The target is a TolC family protein from Pseudomonas.

Target sequence: MRRCRMRMGTAAAEAALASYEQEGLLPLEESANAFSDYGKRQERLVSLVRQSEASRAAAQQAAIRYREGTTDFLVLLDAEREQLSAEDAQAQAEVELYRGIVAIYRSLGGGWQPSA

Starting minibinder: MSPAEKISYLIELVKEKPDITLEELRELFHEPYEEMLEEVRKNPGSKEAREEFLEKSSEIKEIFEEVEEREEKQ

A model of the two together, with the target as the first chain:
């Protein structure tokens, strides 16, 4: 039976190579997912910055019109509420973006956790 | 009293005034509302001030909407 020696040496080498290749592929997949997630968080932040800028401008106009008596209090209140709500959402998105950076570092083989 | 405390007091007071008008509501809430908003603007890093403003302004909005609907029916 010729299988015993060749099977032992070849099988061990093939198992070691497959294990090495799988470990290399796992870090690449984690990195690709982390960069993709970070990109989505960037897009969300850009959108919320635009929303905050627009709502701030609307609130400034509503305040002027209210002082001039050309709009009512509910219109002013809604505009100012929208501005502060949009600024809150932007601040939360900024935090999530920084957390996405940490996820990238983890995906590159870092075991570092800043909150721990 | 803080602006938010003044607003809370006025909200309770208005509940006992079923005939209150929109003009009376504006006269009661205008100054405390402006003070609360000014506190938020002077403390831009305070999440607590923004959350308090959003909570109290939502309560003010509900009261104004109820009275506005009542006045439209006449």
């Amino acid at each position: 039976m010729r299988r015993c020696r060749m099977r032992m040496g070849t099988a061990a080498a093939e198992a070691a190579l497959a294990s090495y290749e799988q470990e290399g592929l796992l870090p690449l997949e984690e990195s690709a997912n982390a960069f993709s997630d970070y990109g989505k968080r960037q897009e969300r932040l850009v959108s919320l910055v635009r929303q905050s800028e627009a709502s701030r401008a609307a609130a400034q106009q509503a305040a002027i019109r209210y002082r001039e008596g050309t709009t009512d209090f509910l219109v002013l209140l809604d505009a100012e509420r929208e501005q502060l709500s949009a600024e809150d959402a932007q601040a939360q998105a900024e935090v999530e973006l920084y957390r996405g950076i940490v996820a990238i570092y983890r995906s590159l083989g870092g075991g570092w956790q800043p909150s721990a | 009293m803080s602006p938010a405390e003044k607003i809370s007091y006025l909200i309770e007071l208005v509940k006992e005034k079923p005939d209150i008008t929109l003009e009376e509501l504006r006269e009661l809430f205008h100054e405390p509302y402006e003070e609360m908003l000014e506190e938020v603007r002077k403390n831009p890093g305070s999440k607590e001030a923004r959350e308090e403003f959003l909570e109290k302004s939502s309560e003010i909005k509900e009261i104004f909407e109820e009275v506005e609907e009542r006045e439209e029916k006449q």

All structures and outcomes here are computed predictions, not measurements, and real binding may differ.

## Variant 1: E65M

What does E65M, on the binder's third helix, do to the starting design?

Result: The mutation is predicted to be neutral. Glutamate and methionine both just graze the target's Leu74, so a greasier side chain seems to find little to bury. The starting design remains the incumbent, the best so far.

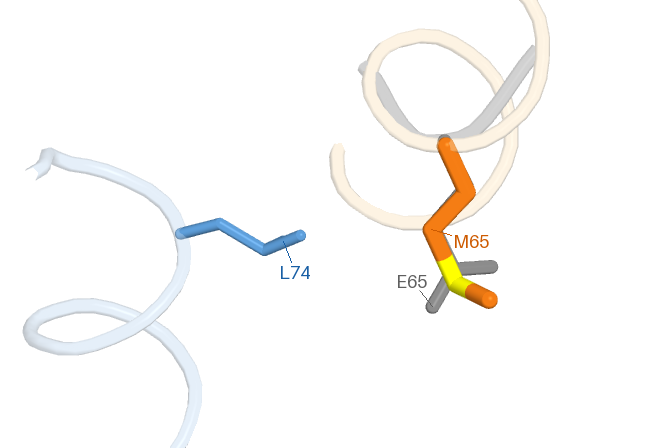
E65M beside target Leu74, with the old side chain gray, the new one orange and target residues blue. In every panel, a dashed line is a polar contact in that particular model; only those that persist from model to model count as bonds in the text.

## Variant 2: F64M

Can a flexible chain replace an aromatic ring on the same helix, as in F64M?

Result: It is predicted to be tolerated, without a gain, and is not kept. The binder's Phe64 rests against target Phe73, while methionine reaches both Phe73 and Leu74. This nonpolar patch apparently accepts either shape.

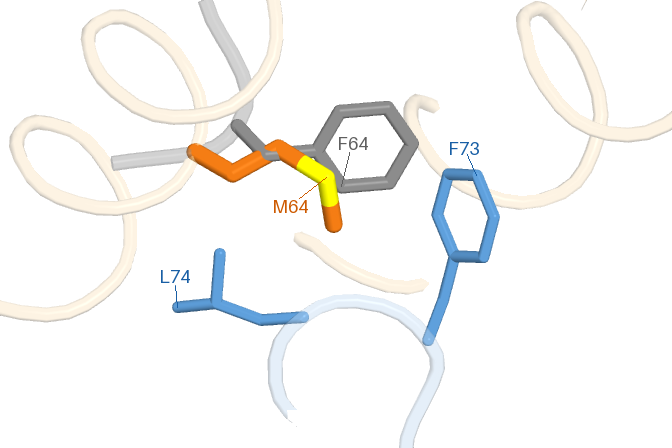
F64M with target Phe73 and Leu74.

## Variant 3: S57A+F64M

What if that methionine comes with the removal of a third-helix hydroxyl, in S57A+F64M?

Result: The pair is predicted to bind more weakly. The binder's Ser57 normally lies against target Leu77 and Arg81, hydrogen bonding to the arginine. The variant cannot be placed reliably, but since F64M alone is neutral, suspicion falls on alanine's inability to make that bond.

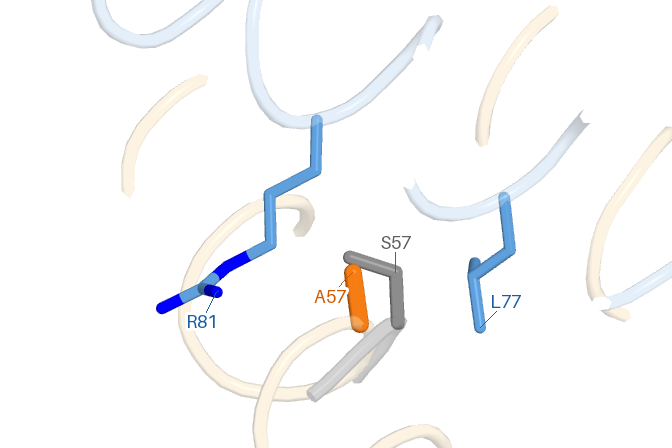
S57A with target Leu77 and Arg81.

## Variant 4: Y33W

How does a larger ring on the binder's second helix, Y33W, fare?

Result: This is a predicted loss. The binder's Tyr33 nestles against target Phe73, Leu77 and Glu80, and hydrogen bonds to Glu80. Tryptophan may be too bulky for that space, though there is no dependable model of its contacts.

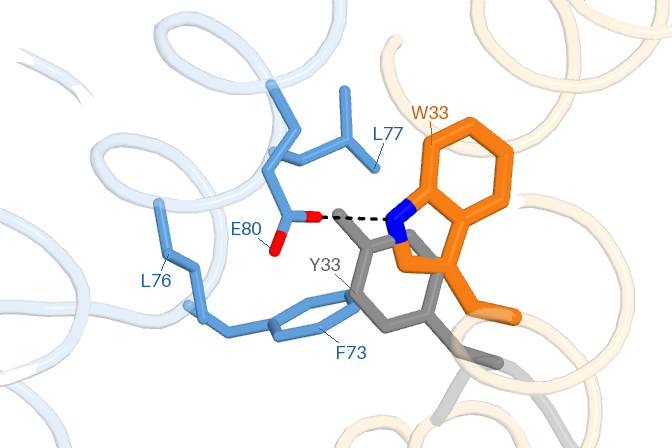
Y33W among target Phe73, Leu76, Leu77 and Glu80.

## Variant 5: Y33F

What about Y33F, which removes only the tyrosine's hydroxyl?

Result: Predicted binding is essentially unchanged, and the incumbent stays. Phenylalanine gives up the hydrogen bond but keeps the same target neighbors and adds Leu76. Elsewhere, binder Arg26 gains a salt bridge to target Asp72. The ring's fit seems to matter more than its hydroxyl.

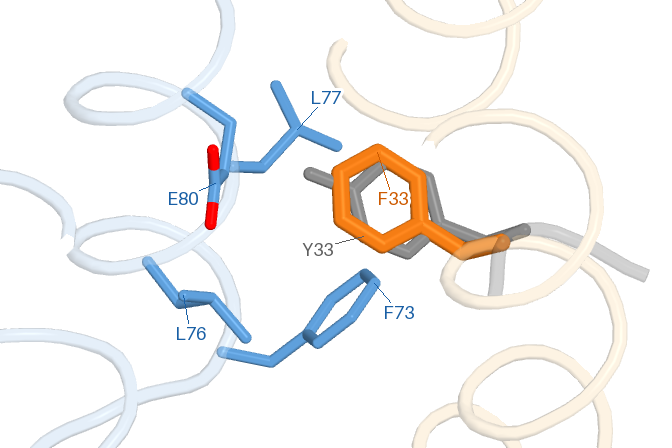
Y33F among target Phe73, Leu76, Leu77 and Glu80.

## Variant 6: S57Q

What happens when S57Q puts a longer polar side chain at position 57?

Result: The variant is expected to be a much weaker binder. Glutamine can form hydrogen bonds, but it may not fit where serine tucks against target Leu77 and Arg81. Crowding is only an inference, as the variant's placement is uncertain.

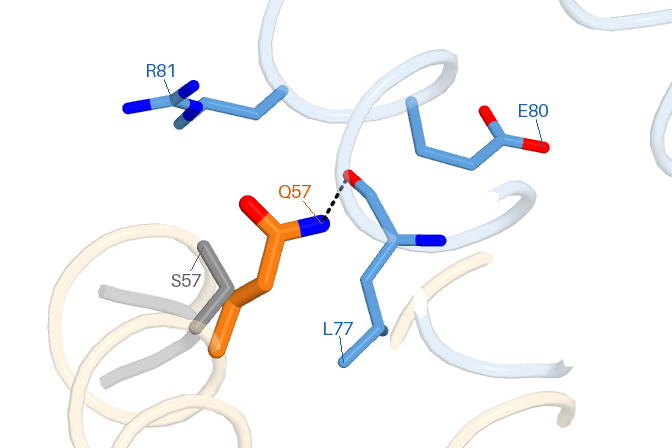
S57Q with target Leu77, Glu80 and Arg81.

## Variant 7: R50K+F53H

How does the third helix respond to R50K+F53H?

Result: The combination is predicted to be very damaging. In the incumbent, Arg50 forms a salt bridge with target Asp88, and Phe53 covers target Arg81 and Leu84. Lysine has less reach and histidine is more polar, so either could be responsible. No convincing complex emerges to separate them.

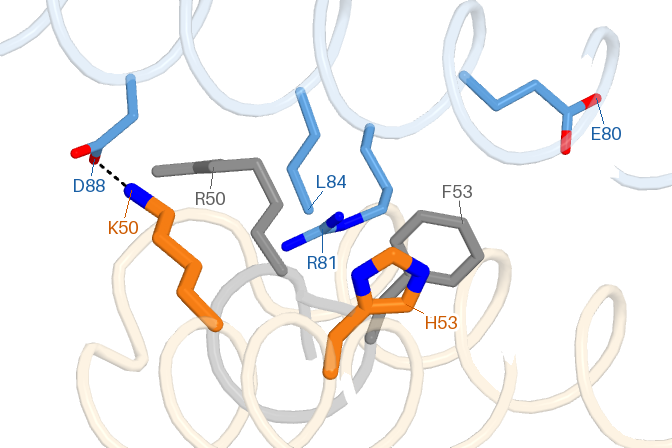
R50K+F53H with target Glu80, Arg81, Leu84 and Asp88.

## Variant 8: Y33I+S57T

What do side chains that branch near the backbone do in Y33I+S57T?

Result: They are predicted to be deleterious together. Isoleucine lacks the ring that meets target Phe73, Leu77 and Glu80, while threonine keeps a hydroxyl but adds a methyl group near target Arg81. Either might spoil the fit, and the new contacts are unresolved.

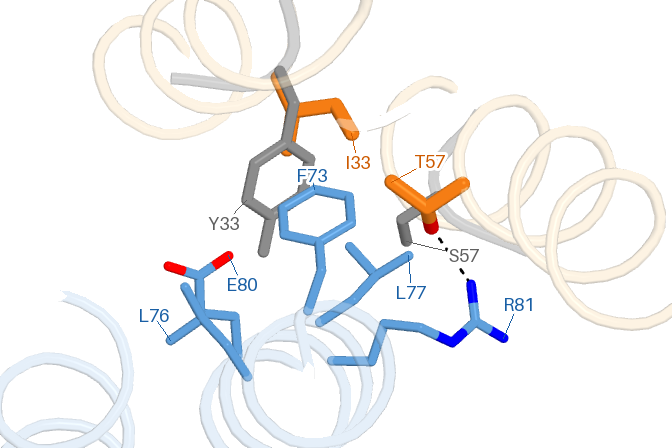
Y33I+S57T with target Phe73, Leu76, Leu77, Glu80 and Arg81.

## Variant 9: L37V+F64Y

What comes of shortening one side chain and adding a hydroxyl to another, in L37V+F64Y?

Result: Weaker binding is predicted. The binder's Leu37, on the second helix, leans on target Glu80, and its Phe64 on target Phe73. Valine may fall short, or tyrosine's hydroxyl may suit the nonpolar patch poorly. The variant has no reliable bound structure, and neither mutation can be singled out.

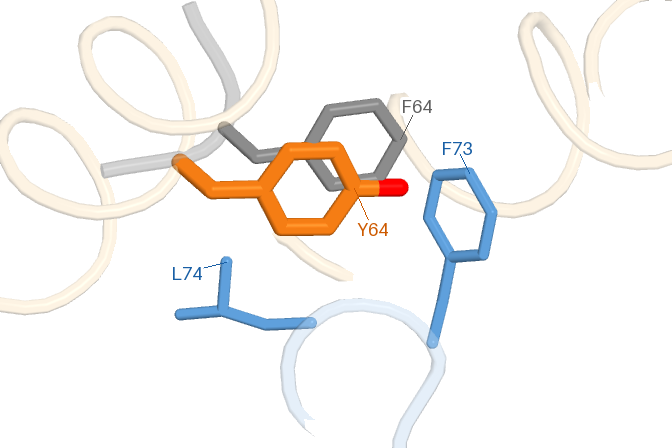
F64Y with target Phe73 and Leu74.

## Variant 10: N43D+K47R

What is the effect of N43D+K47R, in a binder loop and early in the third helix?

Result: This is a predicted gain, and the variant becomes the incumbent. Neither original residue keeps steady contact with the target, nor does Asp43, but Arg47 brushes target Asp88 and Gln92. Binder Arg41 also gains a hydrogen bond to target Gln83, and binder Arg50 settles against Asp88. Arginine's long reach and broad charged tip may suit this polar patch, though this pair alone cannot assign credit.

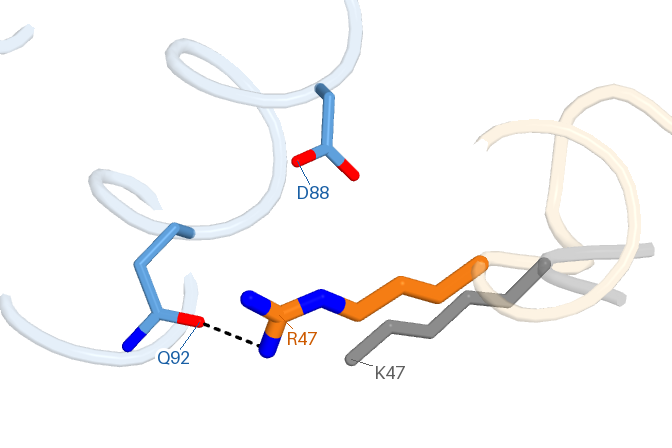
K47R with target Asp88 and Gln92.

## Variant 11: I60V

Does trimming the new incumbent's third helix with I60V matter?

Result: The trim is predicted to be neutral and is not carried forward. The binder's Ile60 only skims target Phe73 and Leu77 here, and valine skims just Phe73, while binder Glu65 gains contact with target Leu74. Such light packing probably leaves little to lose.

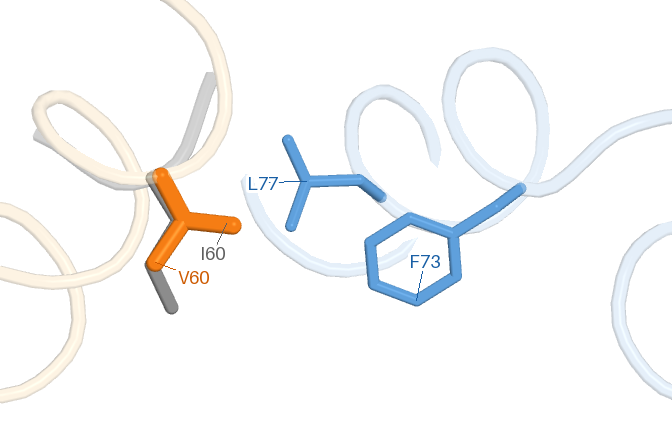
I60V with target Phe73 and Leu77.

## Variant 12: K61D

What does reversing a third-helix charge with K61D do?

Result: It brings a large predicted loss. The binder's Lys61 lies along target Leu74 and Leu77 and forms a salt bridge with Asp78. The variant's position is unclear, but a short, negative aspartate would probably forfeit that packing and repel Asp78.

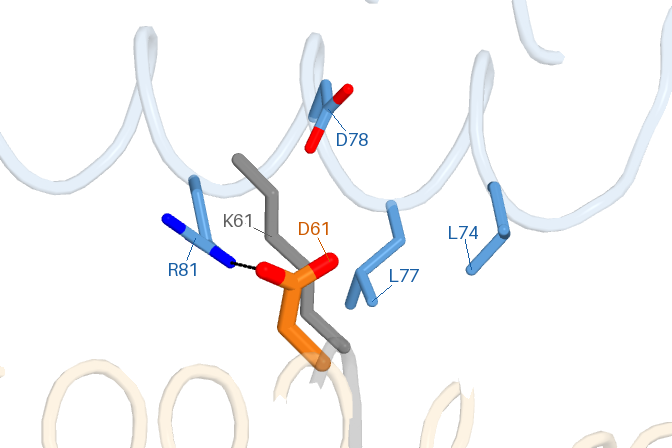
K61D with target Leu74, Leu77, Asp78 and Arg81.

## Variant 13: F53E

How does F53E, exchanging a ring for an acid, play out?

Result: The variant is predicted to bind far more weakly. The incumbent's Phe53 sits against target Glu80, Arg81 and Leu84. No trustworthy arrangement is found for glutamate, which could in principle pair with Arg81 but also repel Glu80. Together with the earlier histidine variant, this suggests a need for nonpolar bulk.

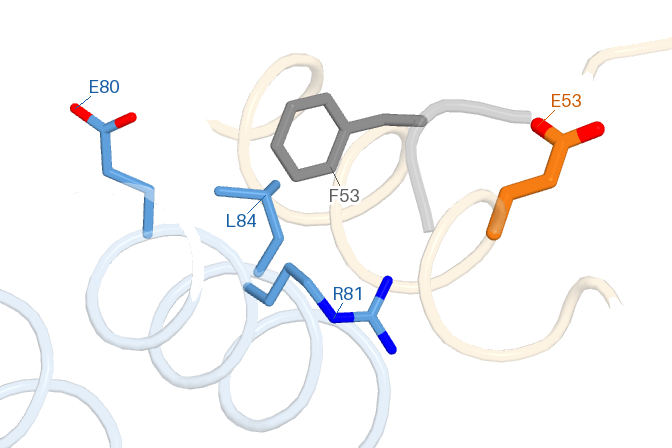
F53E laid onto the incumbent's pose, with target Glu80, Arg81 and Leu84.

## Variant 14: R47K

What if R47K restores the original lysine while the binder keeps Asp43?

Result: The reversal is predicted to be strongly deleterious. Lysine loses arginine's light contacts with target Asp88 and Gln92, although binder Ile60 gains packing against target Leu77. This isolates Arg47 as important, at least alongside Asp43, but such faint contacts do not explain the size of the loss.

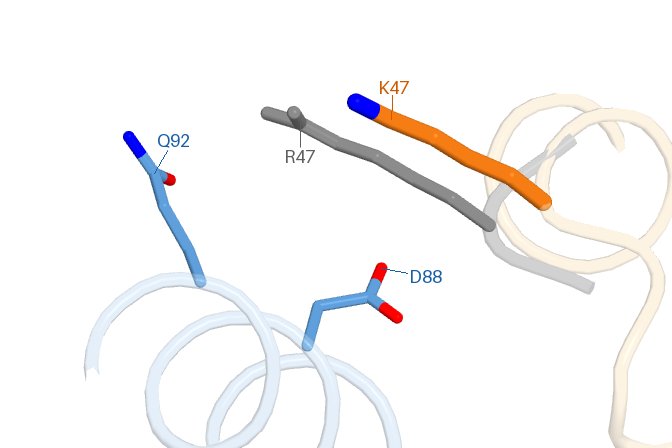
R47K with target Asp88 and Gln92.

## Variant 15: S58G

What follows from removing a third-helix side chain with S58G?

Result: The variant is predicted to bind more tightly and becomes the incumbent. Serine and glycine both make only glancing contact with target Arg81, while binder Arg47 now rests more fully against target Gln92. Glycine usually destabilizes helices, but here it might let the helix seat differently. The local contacts offer no clear explanation.

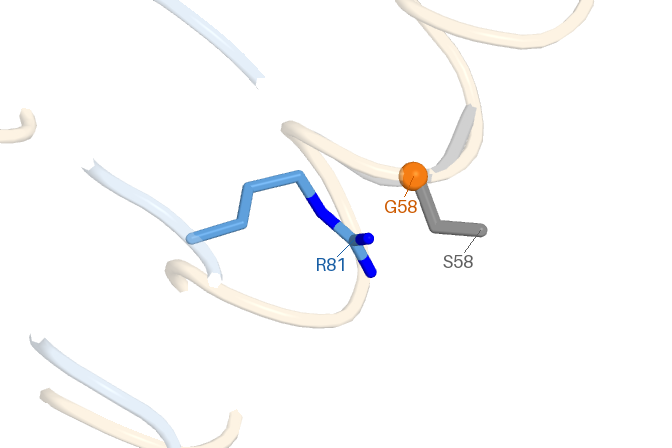
S58G with target Arg81.

## Variant 16: R50K+S57N

How does this incumbent take R50K+S57N, which keeps one position positive and the other polar?

Result: A much weaker binder is expected, so neither mutation is kept. Binder Lys50 still meets target Leu84 but loses arginine's salt bridge to Asp88. Binder Asn57 hydrogen bonds to the backbone of target Leu77, abandoning serine's bond to Arg81.

Other contacts shift too. The binder's Tyr33 loses its hydrogen bond to target Glu80, its Arg47 leaves target Gln92, and its Phe53 leaves target Arg81. A new salt bridge from binder Arg41 to Glu80 apparently cannot compensate, and either mutation could be the cause.

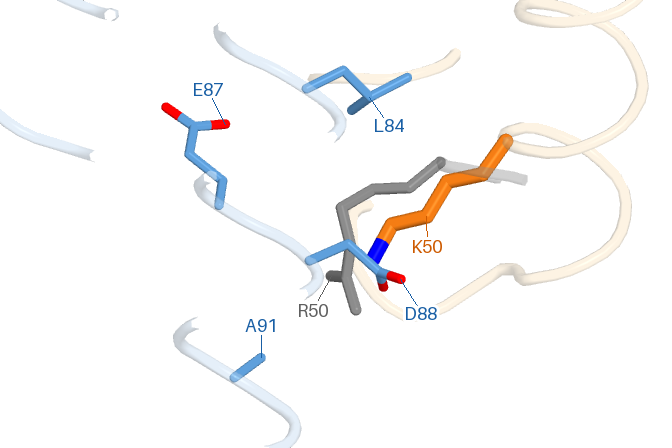
R50K with target Leu84, Glu87, Asp88 and Ala91.

## What the predictions favor

The best design overall carries N43D+K47R+S58G. It is predicted to bind far more tightly than the start, with a confidently modelled interface.

Final sequence: MSPAEKISYLIELVKEKPDITLEELRELFHEPYEEMLEEVRKDPGSREAREEFLEKSGEIKEIFEEVEEREEKQ

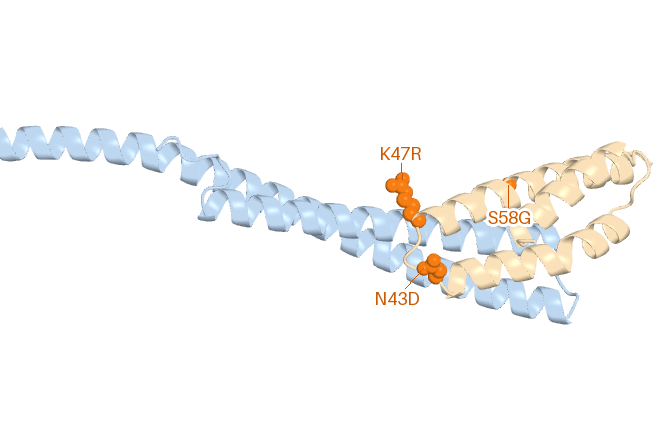
The final complex, with the target pale blue, the binder pale orange and the side chains that differ from the start as orange spheres.

The predictions favor a binder whose second and third helices cover the target's nonpolar Phe73, Leu74, Leu77 and Leu84. That means tyrosine or phenylalanine at binder position 33, phenylalanine at 53, and phenylalanine or methionine at 64. Positions 60 and 65 tolerate the mutations tried.

Around that core, the favored design meets the target's acids with positive charges: Lys61 at target Asp78, Arg50 at target Asp88, and Arg47 nearby against target Gln92. Beside target Arg81, small residues do best, with a hydrogen-bonding serine at 57 and glycine at 58.

The predictions argue against tryptophan at 33, glutamine at 57, acids at 53 or 61, and lysine at 47. Lysine at 50 and the other replacements of Ser57 also look unfavorable, though they appear only in combinations. Against this target, keeping a residue's charge or polarity seems insufficient unless its size and shape fit as well.